Designing an antibody against a Flavobacteriales HMA domain-containing protein

The target is an HMA domain-containing protein from Flavobacteriales: MDNTNIQFKTNLNCSNCVGKVTADLNEAVGEGQWTVDTTVSDKILTVKNDALTAEEVVNIIKKKGFKAESL

The starting antibody Fv has heavy (HC) and light (LC) chains, each numbered sequentially: VH: EVKLEESGGGLVQAGGSMKLSCVASGFTFSNYGMNWVRQSPEKGLEWVAEIANPVNGYATHYAESVKGRFSISRDDSRSTVYLQMNNLRAEDTGIYYCTRDMSYGGGIMDYWGQGTSVTVSS VL: DIVLTQSPASLAVSPGQRATISCRPSESVEDEDGLGVNWFQQKPGQPPKLLIYAADELASGVPARFTGSGSGTDFSLNIHPMEEDDIAMYFCQQDYNNVITFGGGTKLEIK

Here is the predicted structure of the unmutated complex.
């Protein structure tokens, strides 16, 4: 199994919501190293590497006023 | 760096068809949503269509003025987004820009191409 | 569709002074489906360039003299100090409910 993908439930419900976290996520984990699936109600954030711990990712999201919970 | 290059514009008669292409480079294309936006002196900036990335199911949305006539698509293996325009009208005349959506689903267009000109004659 | 009303249509400002451009959506663009408006600058012969997104977030490479503010149905773009390089058209844009619309534009000139 590949242990590089870490997933989170979020409330990143809108394009501007994702936009508010984009610069920080790009800086922390790298451009292209994360995605958000907005087709599901949980708005799943996937981080594609292990540059940060799950707690560090959650803190980035919370700092911008959103919610995240590691899966 | 990030580059978007539109092509395929030109002169076309009303009722005709045209397909625009936009080739992207300098970023991971499959992570981003893409849009077409047009501009004319009469109507200003007018969003035309969006297509989401694969994680978001390639979902598409269209401006009401083009729904049923235009179709947006993408080929991630070629880093290219397309706009198929059918049953063209004079009011479709304008400069068509390809845009990247930094939020993955439309709405924050952080990079724009130089545009390709479309003229629909009566 | 949400109509974005920009004012003024045209504005002349002396270098070093403050320019303020207003954008008023026909309905609120700040709920779970949106976080305000984005702002673009367009110089003649060029495509629009993103300045501000999510009402107040500065886009990469944009000088700090551009600031965005507002909420609900009342947003503004502020430029201080005004510089000659800022002569352009300015547009606001919203993306509420996957329907994107733009304001009619504000022409900014040197006084």
């Amino acid at each position: 199994m590949d242990n590089t993908n870490i997933q989170f439930k979020t409330n990143l419900n809108c394009s501007n919501c994702v936009g508010k976290v984009t610069a920080d996520l790009n800086e922390a984990v790298g451009e292209g190293q994360w995605t958000v699936d907005t087709t599901v109600s949980d708005k799943i954030l996937t981080v594609k590497n292990d540059a940060l711990t799950a707690e560090e990712v959650v803190n980035i999201i919370k700092k911008k006023g959103f919610k995240a919970e590691s899966l | 760096e990030v580059k978007l290059e539109e092509s395929g514009g030109g002169l076309v008669q009303a009722g005709g068809s045209m397909k625009l292409s936009c080739v992207a480079s300098g970023f991971t294309f499959s992570n981003y949503g893409m849009n077409w936006v047009r501009q004319s002196p009469e109507k200003g900036l007018e969003w035309v269509a969006e297509i989401a990335n694969p994680v978001n199911g390639y979902a598409t949305h269209y401006a009401e003025s083009v729904k049923g006539r235009f179709s947006i698509s993408r080929d991630d293996s070629r880093s290219t987004v397309y706009l198929q325009m059918n049953n063209l009208r004079a009011e479709d005349t304008g400069i068509y820009y390809c845009t990247r959506d930094m939020s993955y689903g439309g709405g924050i267009m952080d990079y724009w191409g130089q545009g390709t000109s479309v003229t629909v004659s009566s | 569709d949400i109509v974005l009303t920009q004012s003024p249509a045209s504005l002349a400002v002396s270098p070093g002074q403050r320019a303020t451009i207003s954008c008023r959506p026909s309905e609120s663009v700040e709920d779970e489906d949106g976080l305000g408006v984005n702002w673009f600058q367009q110089k003649p012969g060029q495509p629009p360039k993103l300045l501000i997104y999510a009402a107040d977030e500065l886009a990469s490479g944009v000088p700090a003299r551009f600031t965005g503010s507002g909420s609900g149905t009342d947003f503004s773009l502020n430029i201080h100090p005004m510089e000659e390089d800022d002569i352009a058209m300015y547009f606001c844009q919203q993306d509420y409910n996957n329907v994107i619309t733009f304001g009619g534009g504000t022409k900014l000139e040197i006084k």

All structures and binding effects here are computed predictions, not measurements.

Does a candidate with HC S103V and LC G34M bind more tightly or more loosely than the starting design? More loosely, by prediction. HC Val103 rests against target Ser15 and Val18 as the serine did, and LC position 34 still only grazes target Cys14. Elsewhere, one hydrogen bond forms and another breaks, so the contacts offer no clear explanation.

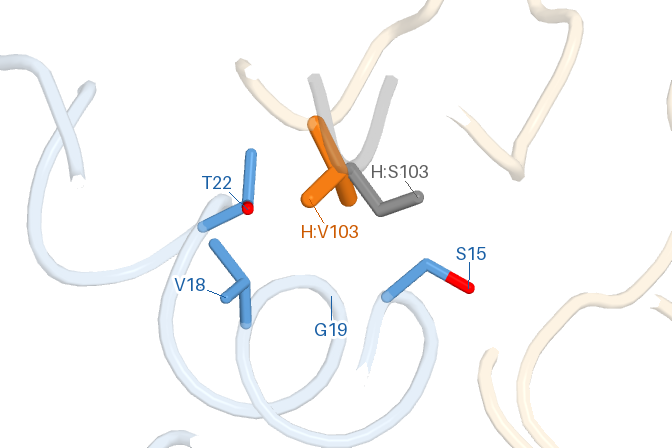
HC S103V, with the old side chain gray, the new one orange, and target Ser15, Val18, Gly19 and Thr22 blue. Only one of the repeated predictions is pictured each time, with dashes for its possible hydrogen bonds; some don't hold up in repeat predictions, and the text doesn't count them.

Would HC N31Y with HC Y104F compromise the antibody's hold? Yes, a weaker hold is predicted. Originally, HC Asn31 hydrogen-bonds to target Gly32 and Lys48, while HC Tyr104 lies against target Val18 and Trp34. The candidate cannot be placed reliably, and neither mutation can be blamed alone.

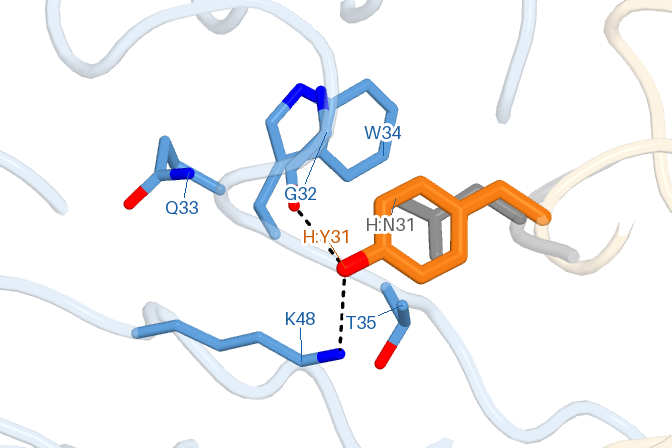
HC N31Y beside target Gly32, Trp34 and Lys48.

Is HC Y32W a downgrade? Yes, a predicted downgrade. Tryptophan keeps the tyrosine's hydrogen bond to target Glu31 but stops packing against it, and HC Arg100 loses its salt bridge to that glutamate. The larger ring may disturb its polar neighbours.

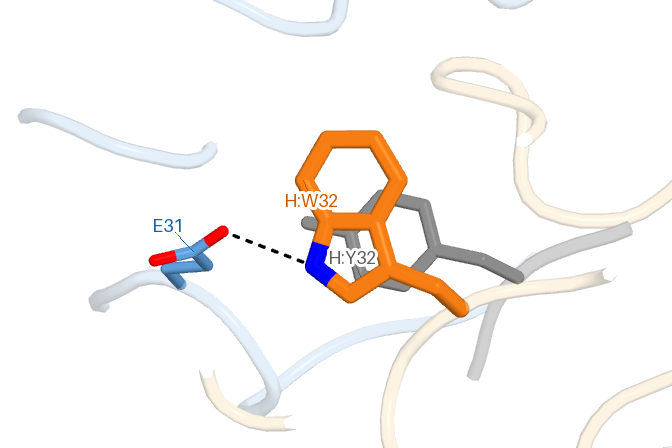
HC Y32W beside target Glu31.

Does HC N31Q tighten or loosen binding? It is predicted to tighten it greatly, and this candidate becomes the working design. Glutamine keeps the hydrogen bond to the target's Gly32 backbone, trades Lys48 for Asn26 as a partner, and leans on Trp34. HC Thr28 also engages target Glu31, though a few contacts disappear elsewhere. One extra methylene plausibly lets the same amide reach a better position.

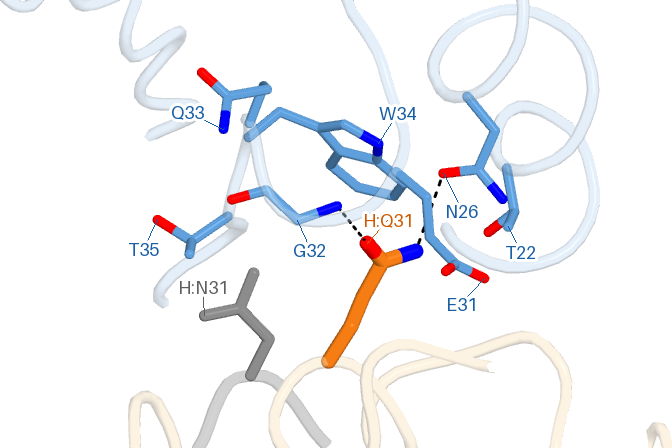
HC N31Q among target Asn26, Glu31, Gly32 and Trp34.

Would LC L35E weaken the working design's grip? Yes, according to the prediction. Leucine touches target Asn16, Cys17 and Lys20, whereas glutamate keeps only Lys20, adding a salt bridge to it. Two HC hydrogen bonds to target Ser15 also go. The new charge pair apparently cannot repay these losses.

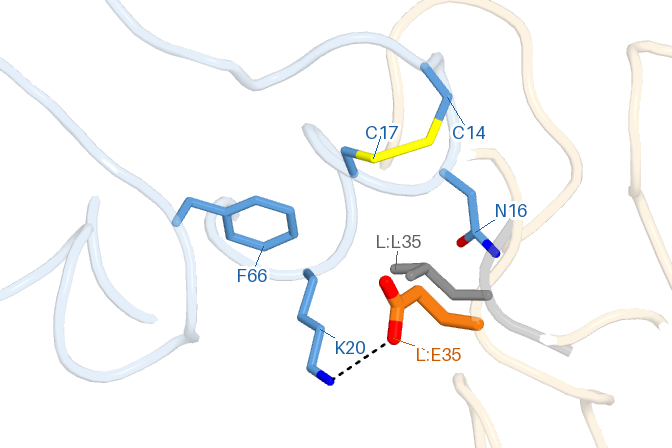
LC L35E near target Asn16, Cys17 and Lys20.

Should LC D95I count as a step down? Yes, a large one in predicted binding. Aspartate accepts a hydrogen bond from target Ser15, which isoleucine's hydrocarbon side chain cannot do, and the newcomer merely brushes target Asn16. The antibody shifts and HC Ser103 also lets go of target Ser15, suggesting that the aspartate helps set the pose.

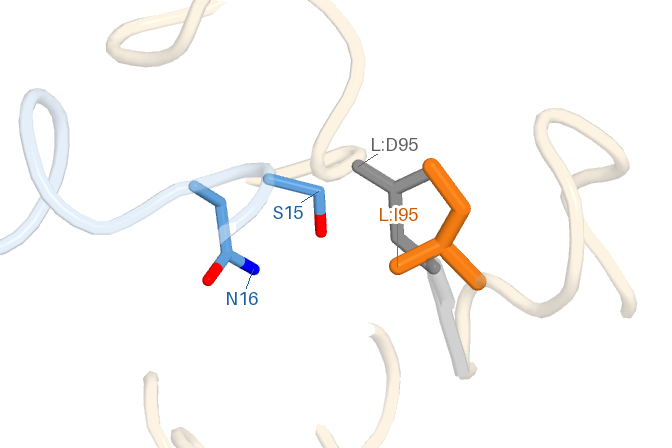
LC D95I beside target Ser15 and Asn16.

Is binding tighter or looser with HC G105N? Far looser, as computed. Glycine's backbone hydrogen bond to target Ser15 gives way to faint contact with Ser15 and Thr38. In another loop, HC Gln31 rearranges and loses target Asn26. This spot may need glycine's small size or flexibility.

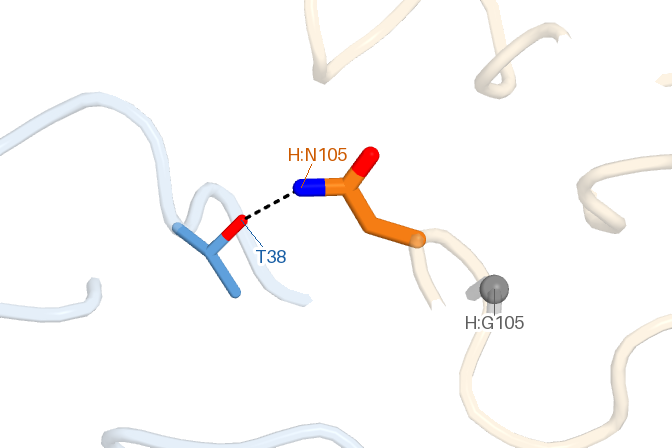
HC G105N beside target Thr38.

Would HC F27K with LC G34F compromise the hold? No, the hold is predicted to tighten, and both mutations join HC N31Q in the working design. The old residues only skim target Glu31 and Cys14, respectively, and neither replacement makes lasting contact. However, HC Tyr104 gains a hydrogen bond to target Thr38 and LC Asp33 settles against target Cys14, while HC Thr28 loses its backbone bond to target Glu31. The benefit may be indirect and cannot be assigned to either mutation.

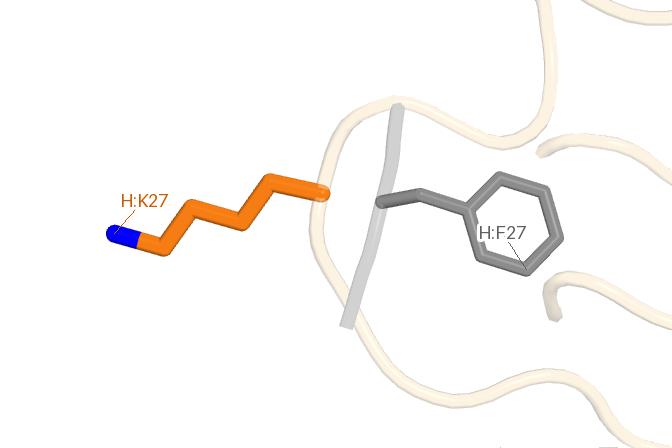
HC F27K, with the old binder laid onto the new pose and no target residue close enough to draw.

Is HC Y104D a downgrade from this working design? Yes, a severe one is predicted. Tyrosine spreads across target Cys14, Ser15, Val18 and Thr38, hydrogen-bonding to Thr38 and the Ser15 backbone. The candidate yields no trustworthy pose, but a short, charged aspartate seems unlikely to cover that surface.

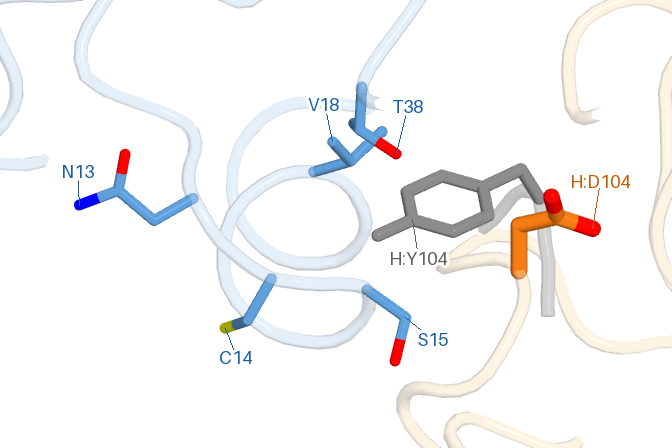
HC Y104D laid onto the earlier design's pose, near target Cys14, Ser15, Val18 and Thr38.

Do LC D33F and LC E57Y together strengthen or weaken binding? They are predicted to weaken it sharply. In the working design, LC Asp33 meets target Cys14, and LC Glu57 forms salt bridges with target Lys20 and Lys64. Removing both negative charges could matter, but the new pose is too uncertain to tell.

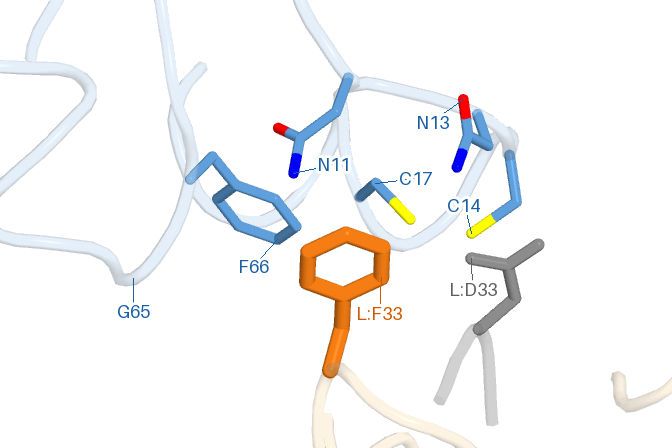
LC D33F laid onto the earlier design's pose, near target Asn13, Cys14, Cys17 and Phe66.

Would LC L35I loosen the grip? Yes, the modelled grip is weaker. Leucine reaches target Asn16 and Lys20, isoleucine reaches only Asn16, and LC Glu57 loses its salt bridge to that lysine. Since glutamate also falls short here, leucine's shape seems to matter beyond its hydrophobicity.

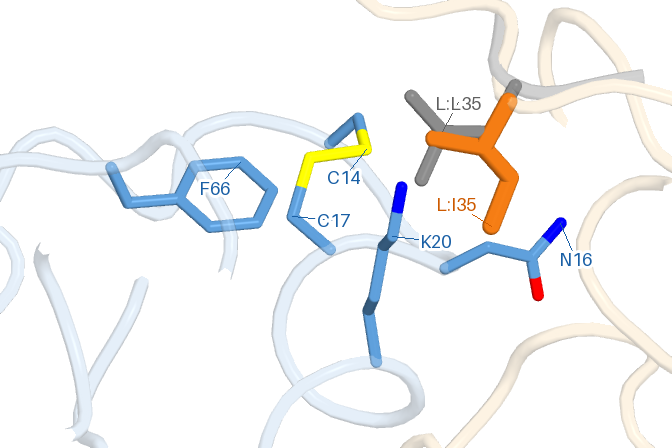
LC L35I near target Asn16, Cys17 and Lys20.

Is LC D33F on its own a step down? Yes, predicted binding falls steeply, even without LC E57Y. Phenylalanine exchanges the aspartate's contact with target Cys14 for Asn13, Cys17 and Phe66, while LC Phe34 replaces LC Leu35 against target Asn16. The ring may gain its new partners at the cost of the loop's fit.

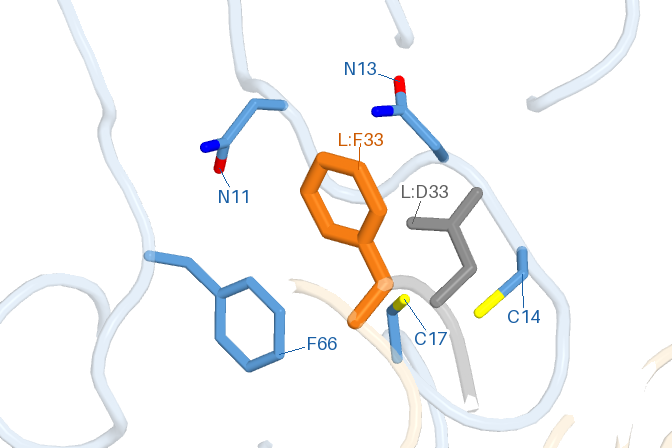
LC D33F among target Asn13, Cys14, Cys17 and Phe66.

Does a candidate with HC Y104K and HC G105L bind more tightly or more loosely? Much more loosely, by prediction. Lysine leaves the tyrosine's patch for target Trp34, and leucine covers target Ser15, Val18 and Thr38 instead. Neither keeps its predecessor's hydrogen bonds, although HC Gly106 picks one up to target Ser15. HC Gln31 also loses target Asn26 and Trp34, so refilling the patch appears insufficient.

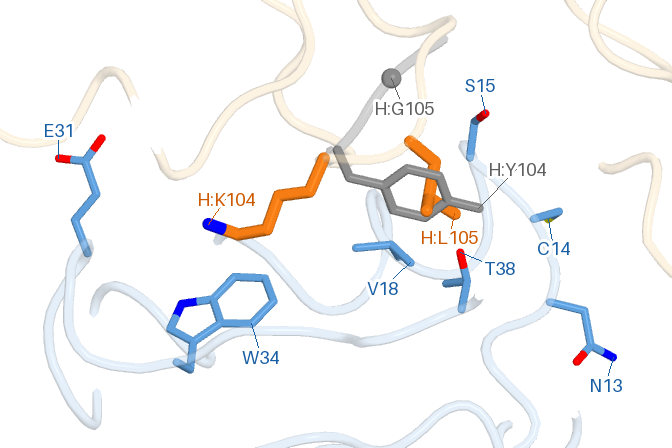
HC Y104K and HC G105L among target Ser15, Val18, Trp34 and Thr38.

Would HC Q31V compromise the hold? Yes, it is expected to suffer badly. Valine sits against target Gly32, without glutamine's hydrogen bonds to Asn26 and Gly32 or its contact with Trp34. HC Tyr32 loses target Asn26 too. A short, nonpolar side chain seems unable to link these partners.

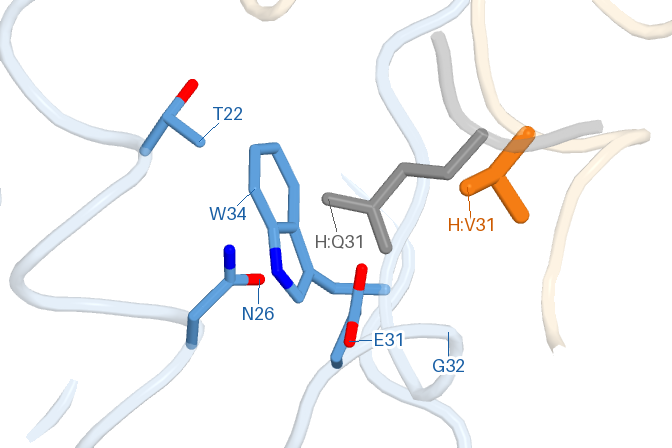
HC Q31V near target Asn26, Gly32 and Trp34.

Should HC Q31H be considered a downgrade? Yes, though a smaller predicted one than valine. Histidine likewise only rests on target Gly32, giving up both hydrogen bonds and target Trp34, but the surrounding contacts survive. Polarity alone probably cannot replace glutamine's flexible reach.

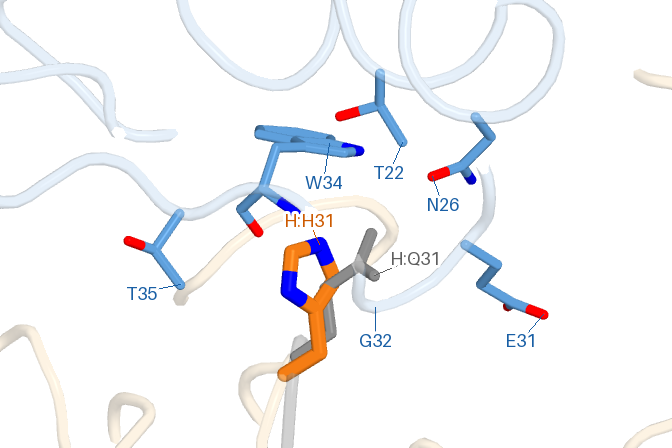
HC Q31H near target Asn26, Gly32 and Trp34.

Is binding tighter or looser with HC V55N and LC E57D? Far looser, the prediction says. LC Asp57 preserves the salt bridges to target Lys20 and Lys64 but no longer packs against Lys20. HC Asn55 keeps target Thr35 and loses Asp37, while HC Asn56 and HC Ser103 each drop a hydrogen bond to the target's backbone. Poorer packing may be responsible, though the two mutations' effects cannot be separated.

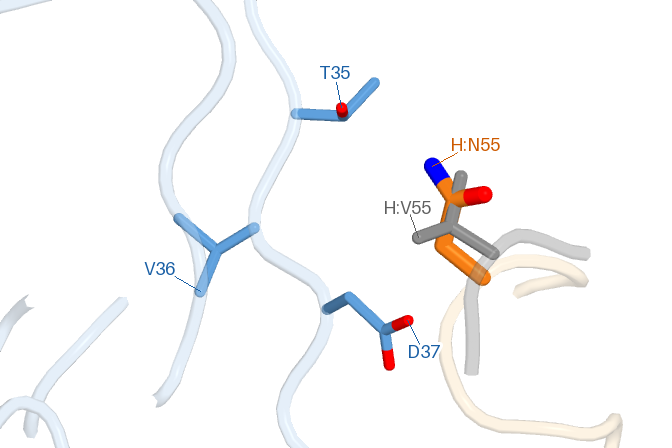
HC V55N beside target Thr35, Val36 and Asp37.

The best design carries HC N31Q, HC F27K and LC G34F, has a confidently modelled interface, and is predicted to bind far better than the start: VH: EVKLEESGGGLVQAGGSMKLSCVASGKTFSQYGMNWVRQSPEKGLEWVAEIANPVNGYATHYAESVKGRFSISRDDSRSTVYLQMNNLRAEDTGIYYCTRDMSYGGGIMDYWGQGTSVTVSS VL: DIVLTQSPASLAVSPGQRATISCRPSESVEDEDFLGVNWFQQKPGQPPKLLIYAADELASGVPARFTGSGSGTDFSLNIHPMEEDDIAMYFCQQDYNNVITFGGGTKLEIK

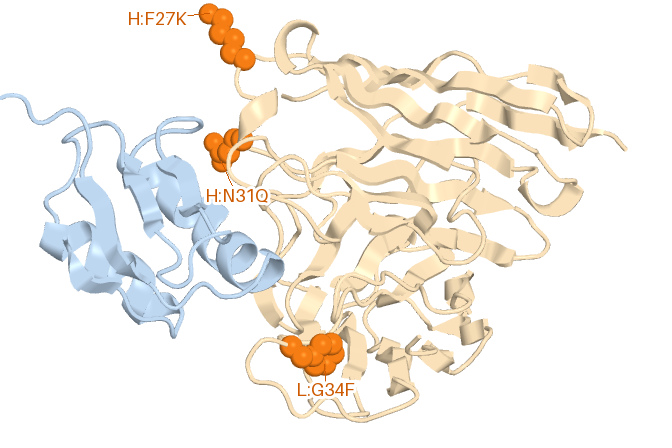
The final complex, with the target pale blue, the antibody pale orange and the mutated side chains as orange spheres.

Against this target, the predictions most clearly favor glutamine at HC position 31, a long, flexible amide linking target Asn26, Gly32 and Trp34. Nearby, HC Thr28, Tyr32 and Arg100 meet target Glu31 with hydrogen bonds and a positive charge. Around target Ser15 and Asn16, they favor a broad, hydrogen-bonding ring at HC Tyr104, glycine at HC position 105 and a polar acceptor at LC Asp95. Target Lys20 suits the shape of LC Leu35 and, with target Lys64, the charge of LC Glu57. HC Val55 and Asn56 supply packing and hydrogen bonds along target Thr35 to Thr38.

The predictions disfavor extra bulk at HC positions 32 and 105, hydrophobic replacements for LC Asp33 or Asp95, and trading established packing for a new charge. Both improvements leave most of the existing interface in place and add to it.